# Side-chain choices in a minibinder for a thymidylate synthase domain

The target was a thymidylate synthase/dCMP hydroxymethylase domain-containing protein from Actinomycetes.

Target sequence: MVELEIATVASGWPDVVALFAGDLPVRIATRHGVSFDLPGLTVWLRNPADLTPPPGYPYPELIKDYRDRLFGDQRESSLLHQRLRRWAPADGTPVDQFAQAVALLRQDEHSRSAVFSTWQPEEDLGGRFPVSPVGGALRIVADELVLFLTARSVDVWVGLVPELLTFAQLASDAALDLGLTRSQVCYQAWSAHLYEVDYLTYLSETR

Starting binder sequence: HVLSKRTKELKKHFEELAQKSLDKVAELKAEGDSPENQALIATNLAIAAKHKVFAQLVENGVEMINIVE

Predicted complex (target, then binder):
């Protein structure tokens, strides 16, 4: 289990990628090629309000796509948006879990129950494209909003930046809604991985 | 389903990235077949293949968040 503090996504993303140059990652052959896998990574994002993307991140269009689909309306939204903001069984009334978690903290700032789930076992367990975030929580600690998010898996080259920036925006918005000026994101991935081709690309750009 | 404008633009972007890597392969082949060039050719072919898969997934409606696996 590795824990890392980063000030911003832009400044911290290179430090996450640099972890894969050390001895801790496990080399795993997959159908998509060789990957380097960290079994457990925790990232504390201390200044989520700075939404500047890392200058070396190669897919700015994925940042926009992830954000637009998480914040979008029903026609353009992602499965993750449906799980988080419109949770429903086939015949149920949609539940906005994130808004309800915020409302719980408005009623009780010390709540430990402001939790949301994005994993649905019927669809995700054994599915072809299961969602990556499985759930999280909101807490107020020392007048600061902390958004906890747990992901089963993250590709640190392709997927980590859009996900962190989008949930950083959610955390900042939730803090403002609660009348707070500061927030953080605590992001945990059970698998944080970097494909070998992306590591080689990273090395070529840092030389 | 008819692909949205955003989906078509994203697909086109990945196709352009794949082609950029294939153009690099052609340049490297024209410079010769040194071991260093062969390694760079292999890397750029792998990058091109990755981006072709991304374009195909976008075209088939697969959300990019599902590619984090």
């Amino acid at each position: 289990m590795v824990e890392l503090e980063i000030a911003t996504v832009a400044s911290g993303w290179p430090d996450v990628v640099a972890l894969f140059a050390g001895d801790l990652p496990v080399r795993i052959a997959t159908r998509h090629g060789v990957s380097f896998d960290l079994p457990g990574l925790t990232v504390w994002l201390r200044n989520p309000a700075d939404l500047t993307p890392p200058p070396g991140y190669p897919y700015p269009e994925l940042i926009k796509d992830y954000r637009d689909r998480l914040f979008g309306d029903q026609r353009e939204s992602s499965l993750l948006h449906q799980r988080l903001r419109r949770w429903a069984p086939a015949d149920g009334t949609p539940v906005d879990q994130f808004a309800q978690a915020v409302a719980l903290l408005r009623q009780d700032e010390h709540s430990r129950s402001a939790v949301f789930s994005t994993w649905q076992p019927e669809e995700d367990l054994g599915g072809r494209f299961p969602v990556s975030p499985v759930g999280g929580a909101l807490r107020i600690v020392a007048d600061e909003l902390v958004l906890f998010l747990t992901a089963r898996s993250v590709d640190v080259w392709v997927g980590l930046v859009p996900e962190l920036l989008t949930f950083a925006q959610l955390a900042s918005d939730a803090a403002l809604d609660l009348g707070l000026t500061r927030s953080q994101v605590c992001y945990q991935a059970w698998s944080a991985h970097l494909y070998e081709v992306d590591y080689l690309t990273y090395l070529s750009e840092t030389r | 389903h008819v692909l949205s404008k955003r989906t078509k633009e994203l697909k086109k972007h990945f196709e352009e990235l794949a082609q950029k890597s294939l153009d690099k392969v052609a340049e490297l082949k024209a410079e010769g077949d040194s071991p260093e060039n062969q390694a760079l050719i292999a890397t750029n072919l792998a990058i091109a293949a990755k981006h072709k898969v991304f374009a195909q997934l976008v075209e088939n409606g697969v959300e990019m968040i599902n590619i984090v696996e």

All structures and binding effects described here came from computational prediction, and none from an experiment.

## Helix 2 and the C-terminal end

H51→K, in the binder's second helix, gave a predicted loss against the starting sequence. The histidine had rested against target Y59 and hydrogen-bonded to it, whereas the lysine variant could not be placed on the target with confidence. A flexible, charged chain was probably a poor substitute for a ring that supplied both a flat surface and a hydrogen bond. The starting sequence remained the working design.

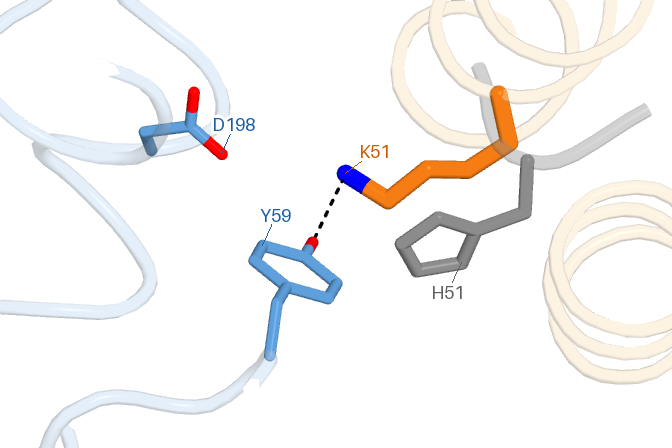
H51→K beside target Y59 and D198, with the old side chain in gray, the new one in orange and target residues in blue. The close-ups each come from a single predicted structure, whose polar contacts are dashed; the discussion ignores those that don't recur across predictions.

With V68→F, in the binder's third helix, predicted binding stayed about level. Valine had made a backbone-to-backbone hydrogen bond with target D155. Phenylalanine instead lay against target H32 and bonded through its backbone to target Y195. Binder E69 lost its backbone bond to target H193, while binder L10 reached target D65. These exchanges may have cancelled out, and the mutation was not kept.

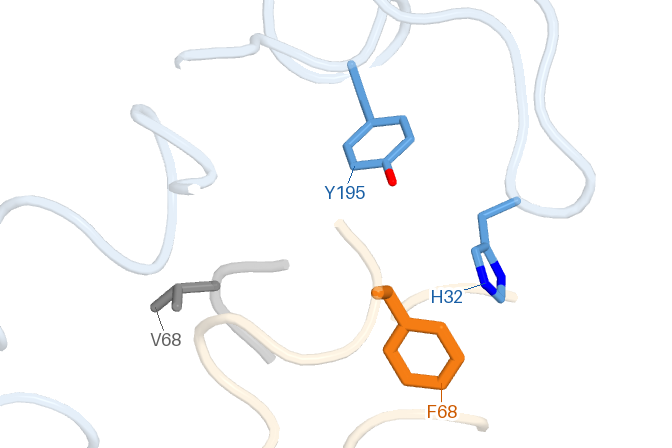
V68→F with target H32 and Y195, the old binder overlaid on the new pose.

V68→S at the same position made no appreciable predicted difference. Serine stayed against target D155 without the backbone bond, and binder E69 again lost its bond to target H193. In this background, the position seemed to tolerate very different side chains. Valine stayed.

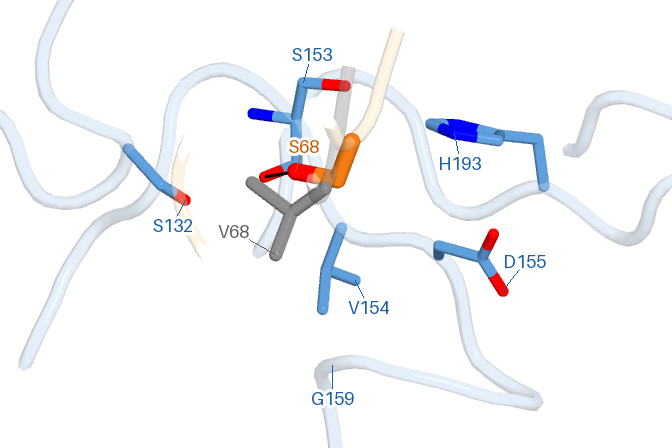
V68→S among target S132, S153, V154, D155, G159 and H193.

Back in helix 2, F54→V was neutral in the prediction. The phenylalanine had no consistent target partner, and valine only grazed target L62. The binder shifted, bringing its L10 against target D65, its A46 against target V197 and its K50 into a salt bridge with target D155. Meanwhile, binder E63 lost its contact with target S78 and its bond to the backbone of target L79. The new contacts apparently did no more than replace the old, and F54 was retained.

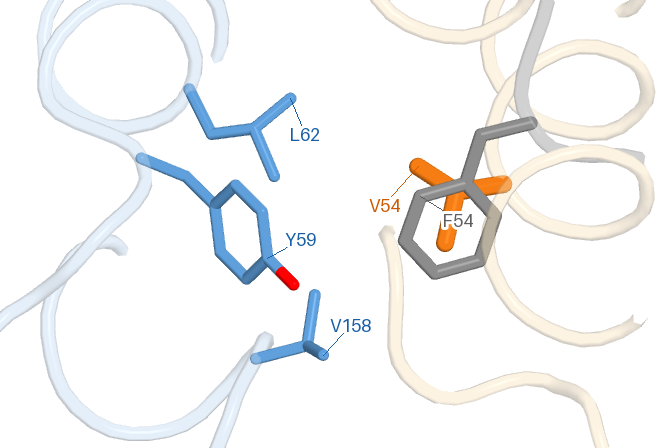
F54→V near target Y59, L62 and V158.

## The start of helix 1

T7→D, in the binder's first helix, produced a predicted gain. Threonine had only brushed target R69, but aspartate formed a salt bridge with that helical arginine. It also sat near the negative charge of target D65, so the attraction presumably outweighed the repulsion. An acid here may also have eased the closeness of binder R6 to target R69. D7 entered the working design.

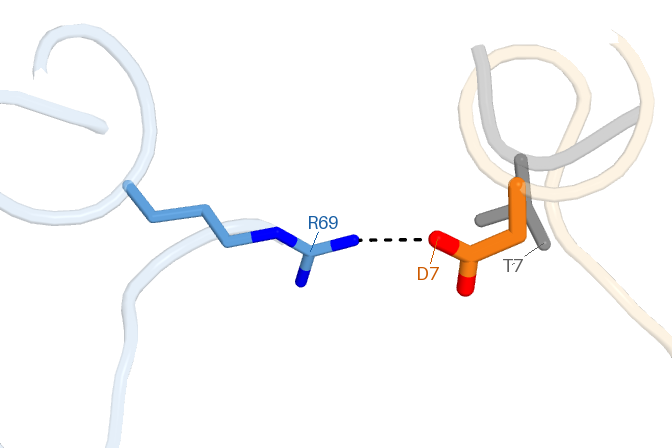
T7→D next to target R69.

## Helix 3 and its flanking loops

I67→Y, in helix 3, brought a large predicted gain. Isoleucine had leaned on F129 in a target loop. Tyrosine preserved that contact and extended to H32 in another target loop, both touching it and hydrogen-bonding to it. An aromatic ring tipped with a hydroxyl seems well suited to spanning a nonpolar ring and a polar one.

Helix 1 adjusted too. Binder R6 and L10 settled against target D65, and binder E9 came near the like-charged target E61. Binder H13 lost its hydrogen bond to that glutamate, and binder F14 left target L62. The added link to H32 was the likeliest source of the benefit, and Y67 was carried forward alongside D7.

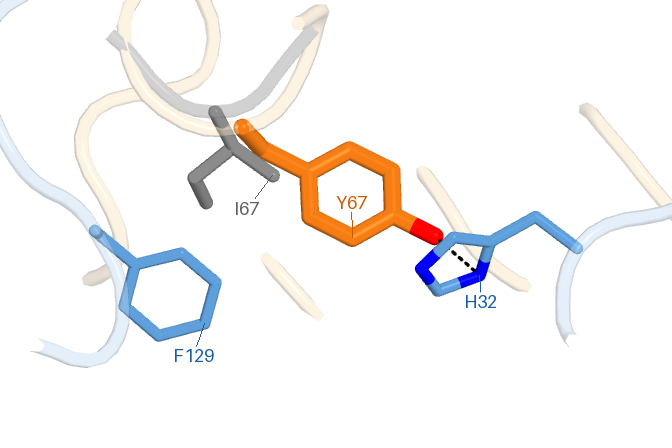
I67→Y with target H32 and F129.

At the binder's C-terminus, E69→S yielded a predicted gain. In the working design, the glutamate had bonded only through its backbone, by then to S153 in a target strand. Serine held that bond and also nestled against target S132, forming a hydrogen bond there. A short polar side chain probably fitted this spot better than a long acidic one with no partner. The working design now carried D7, Y67 and S69.

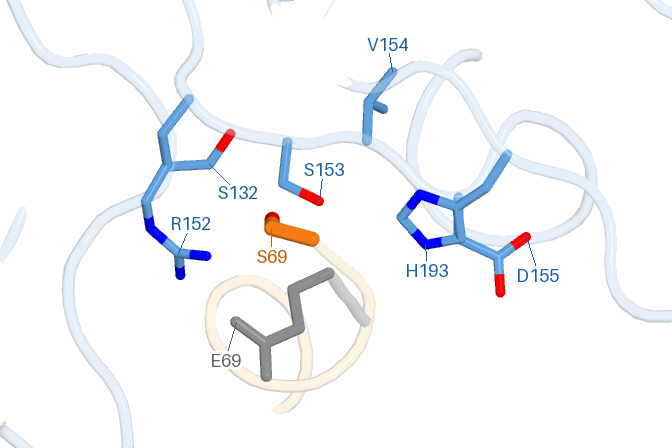
E69→S among target S132, R152, S153, V154, D155 and H193.

E63→M, in the loop before helix 3, caused a large predicted loss. Glutamate had lain against target S78 and L79 and hydrogen-bonded to the L79 backbone. Methionine gave up those contacts and lay on target R69 instead. Binder R6 also lost its salt bridge to target E76, although binder H13 regained its bond to target E61. A carboxylate is a good partner for a backbone NH, and methionine likely could not replace that anchor. E63 stayed.

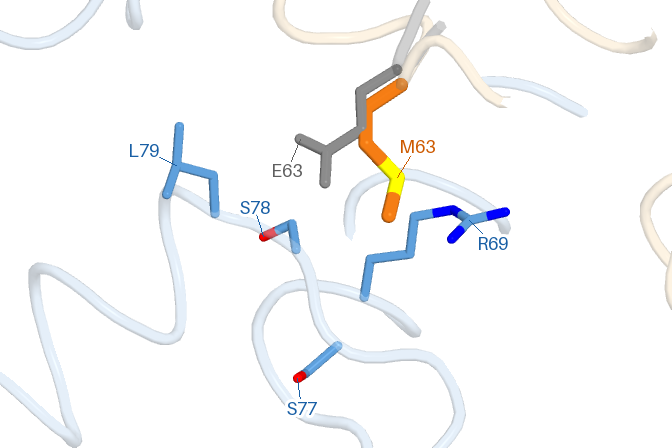
E63→M near target R69, S77, S78 and L79.

When V68→F was made in the updated working design, the result was a predicted loss. By this stage, valine fitted against target V158 and G159 as well as making its backbone bond to target D155. Phenylalanine kept the bond and the V158 contact but exchanged G159 for target L62. Binder F54 came away from V158, and new contacts from binder K50 to target Y59 and binder I65 to target R69 did not compensate.

The same mutation had been neutral earlier. One reading is that the tail, once seated by Y67 and S69, had less freedom to accommodate a bulky ring. Valine was retained.

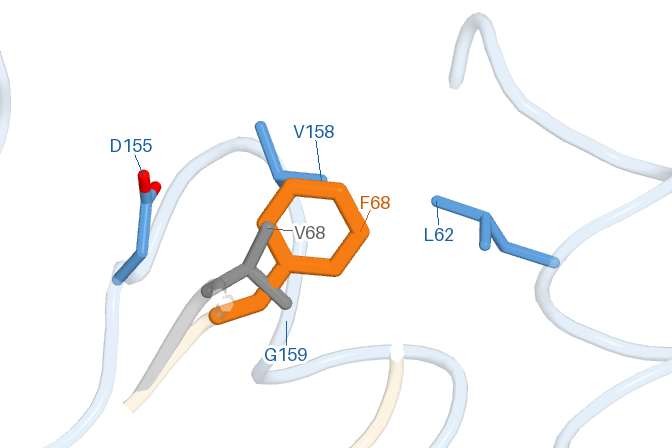
V68→F among target L62, D155, V158 and G159.

## The middle of helices 1 and 2

H13→Y, in helix 1, left predicted binding essentially unchanged. Histidine had rested on P60 and E61 in a target helix. Tyrosine kept the E61 contact and hydrogen-bonded to the backbone of target P58. Binder N66 added a backbone bond to target R152, and binder D7 and E9 were no longer near like charges, but binder L10 lost touch with target E61. The mostly favorable-looking contacts did not explain the flat result. H13 stayed.

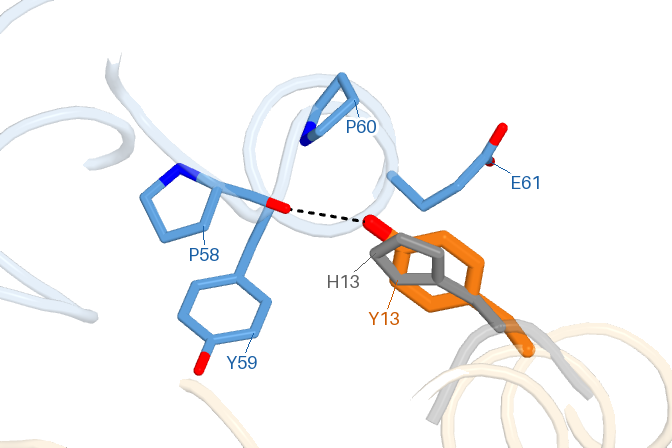
H13→Y beside target P58, Y59, P60 and E61.

The design with K50→R, in helix 2, showed a predicted loss. Lysine had formed a salt bridge with target D198. Arginine maintained it, added another to target D155 and lay against target Y195 and V197. The contacts alone did not account for the loss, though burying the larger charged group may have carried a cost. The working design kept lysine.

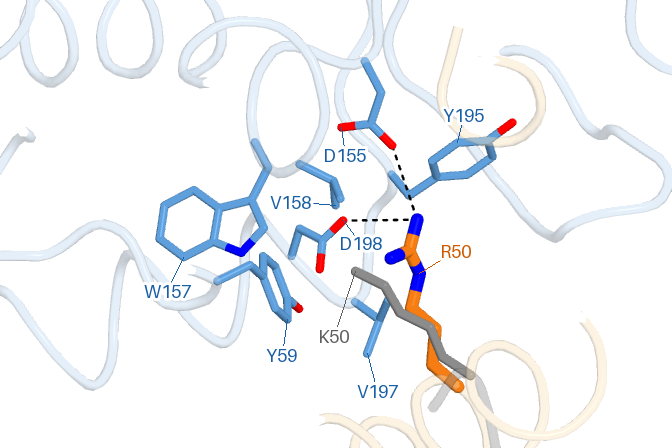
K50→R with target Y59, D155, W157, V158, Y195, V197 and D198.

One helical turn away, A46→M gave neither a predicted gain nor a loss. Alanine had scarcely reached target V197, and methionine made fuller contact, while binder R6 lay less closely against target E76. The extra nonpolar contact apparently counted for little, and the mutation was dropped.

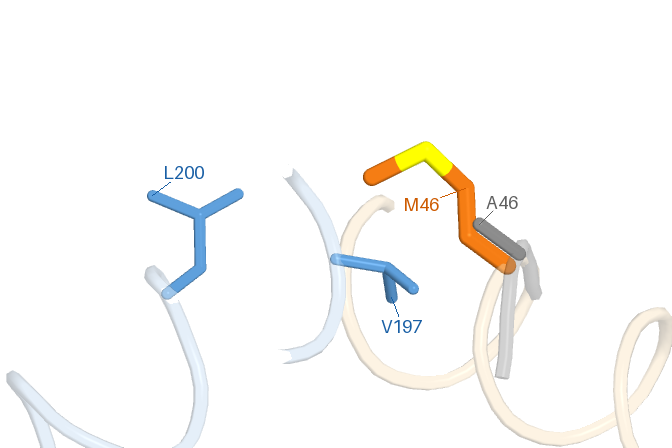
A46→M near target V197 and L200.

## Along the target from P60 to L79

I65→V, in the binder's third helix, was predicted to bind about as well as the working design. Isoleucine had sat against target Y66, and valine touched both Y66 and target L62. Binder R6 switched a salt bridge from target D65 to target D68. Either branched hydrophobic residue seemed adequate for this patch, and I65 remained.

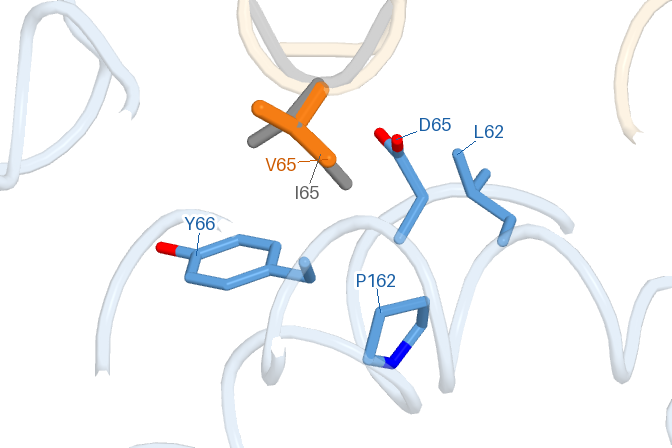
I65→V among target L62, D65, Y66 and P162.

H13→N, in helix 1, had little predicted effect. Where histidine had covered target P60 and E61, asparagine only skimmed E61. Binder R6 and L10 also lost close packing with target E76 and D65, respectively, while binder E9 moved clear of target E61. Together with the tyrosine result, this suggested that position 13 was tolerant. Histidine stayed in place.

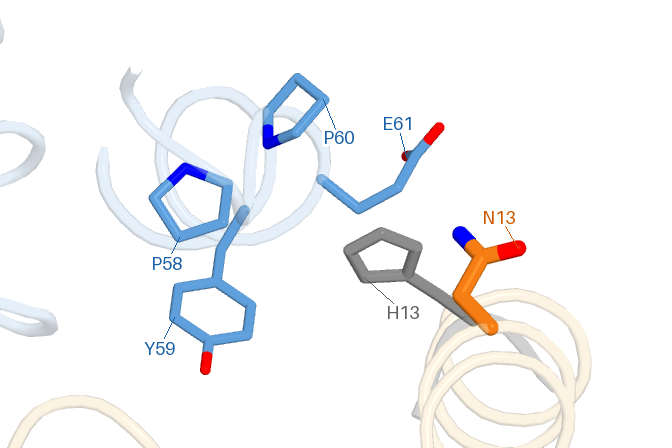
H13→N beside target P58, Y59, P60 and E61.

In the binder loop, E63→V led to a predicted loss. Like methionine, valine touched target R69 in place of S78 and L79, and made no bond to the L79 backbone. Binder N66 also lost contact with target P130. Both a long and a short nonpolar replacement had now fared worse, which pointed to glutamate's hydrogen bond as the important feature. E63 was kept.

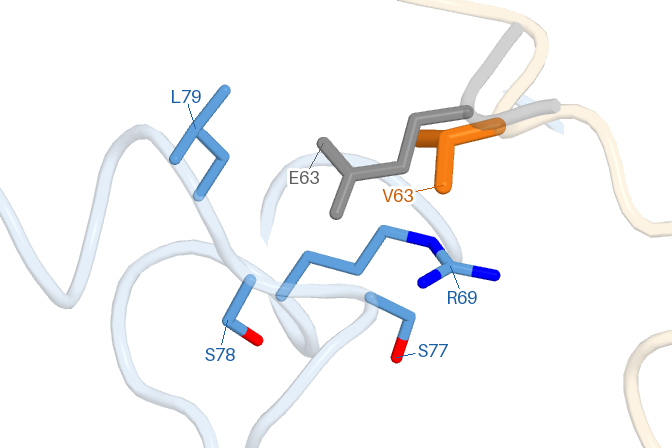
E63→V near target R69, S77, S78 and L79.

## The interface as a whole

The best design overall was T7→D + I67→Y + E69→S, which showed a large predicted gain over the start and a confidently modelled interface.

Final binder sequence: HVLSKRDKELKKHFEELAQKSLDKVAELKAEGDSPENQALIATNLAIAAKHKVFAQLVENGVEMINYVS

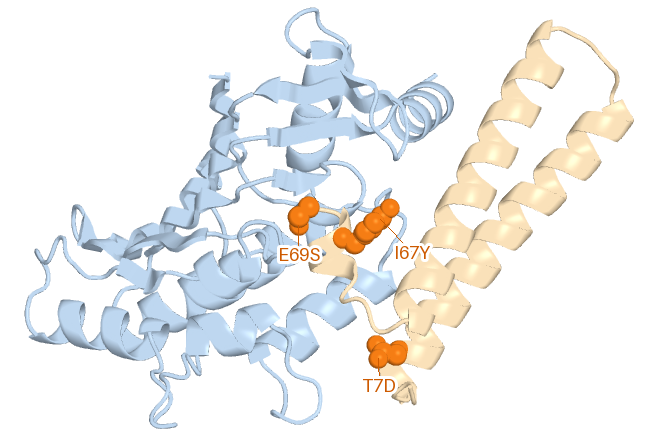
The whole final complex, with the target in pale blue, the binder in pale orange and the side chains changed by T7→D + I67→Y + E69→S as orange spheres.

The predictions favored a binder with a closely fitted C-terminal segment: tyrosine at 67 to span target H32 and F129, compact valine at 68 against target V158 and G159, and small, polar serine at 69 for target S132. They also favored glutamate at 63 for the backbone of target L79, aspartate at 7 for target R69, lysine at 50 for target D198 and histidine at 51 for target Y59. Binder R6, L10, F14 and L17 lined the modelled interface too, but were never varied.

The substitutions tried at binder positions 13, 46, 54 and 65 made little predicted difference. The choices to avoid, according to the predictions, were nonpolar residues at 63, lysine at 51, arginine at 50 despite its extra contacts, and phenylalanine at 68 once the three retained mutations were in place.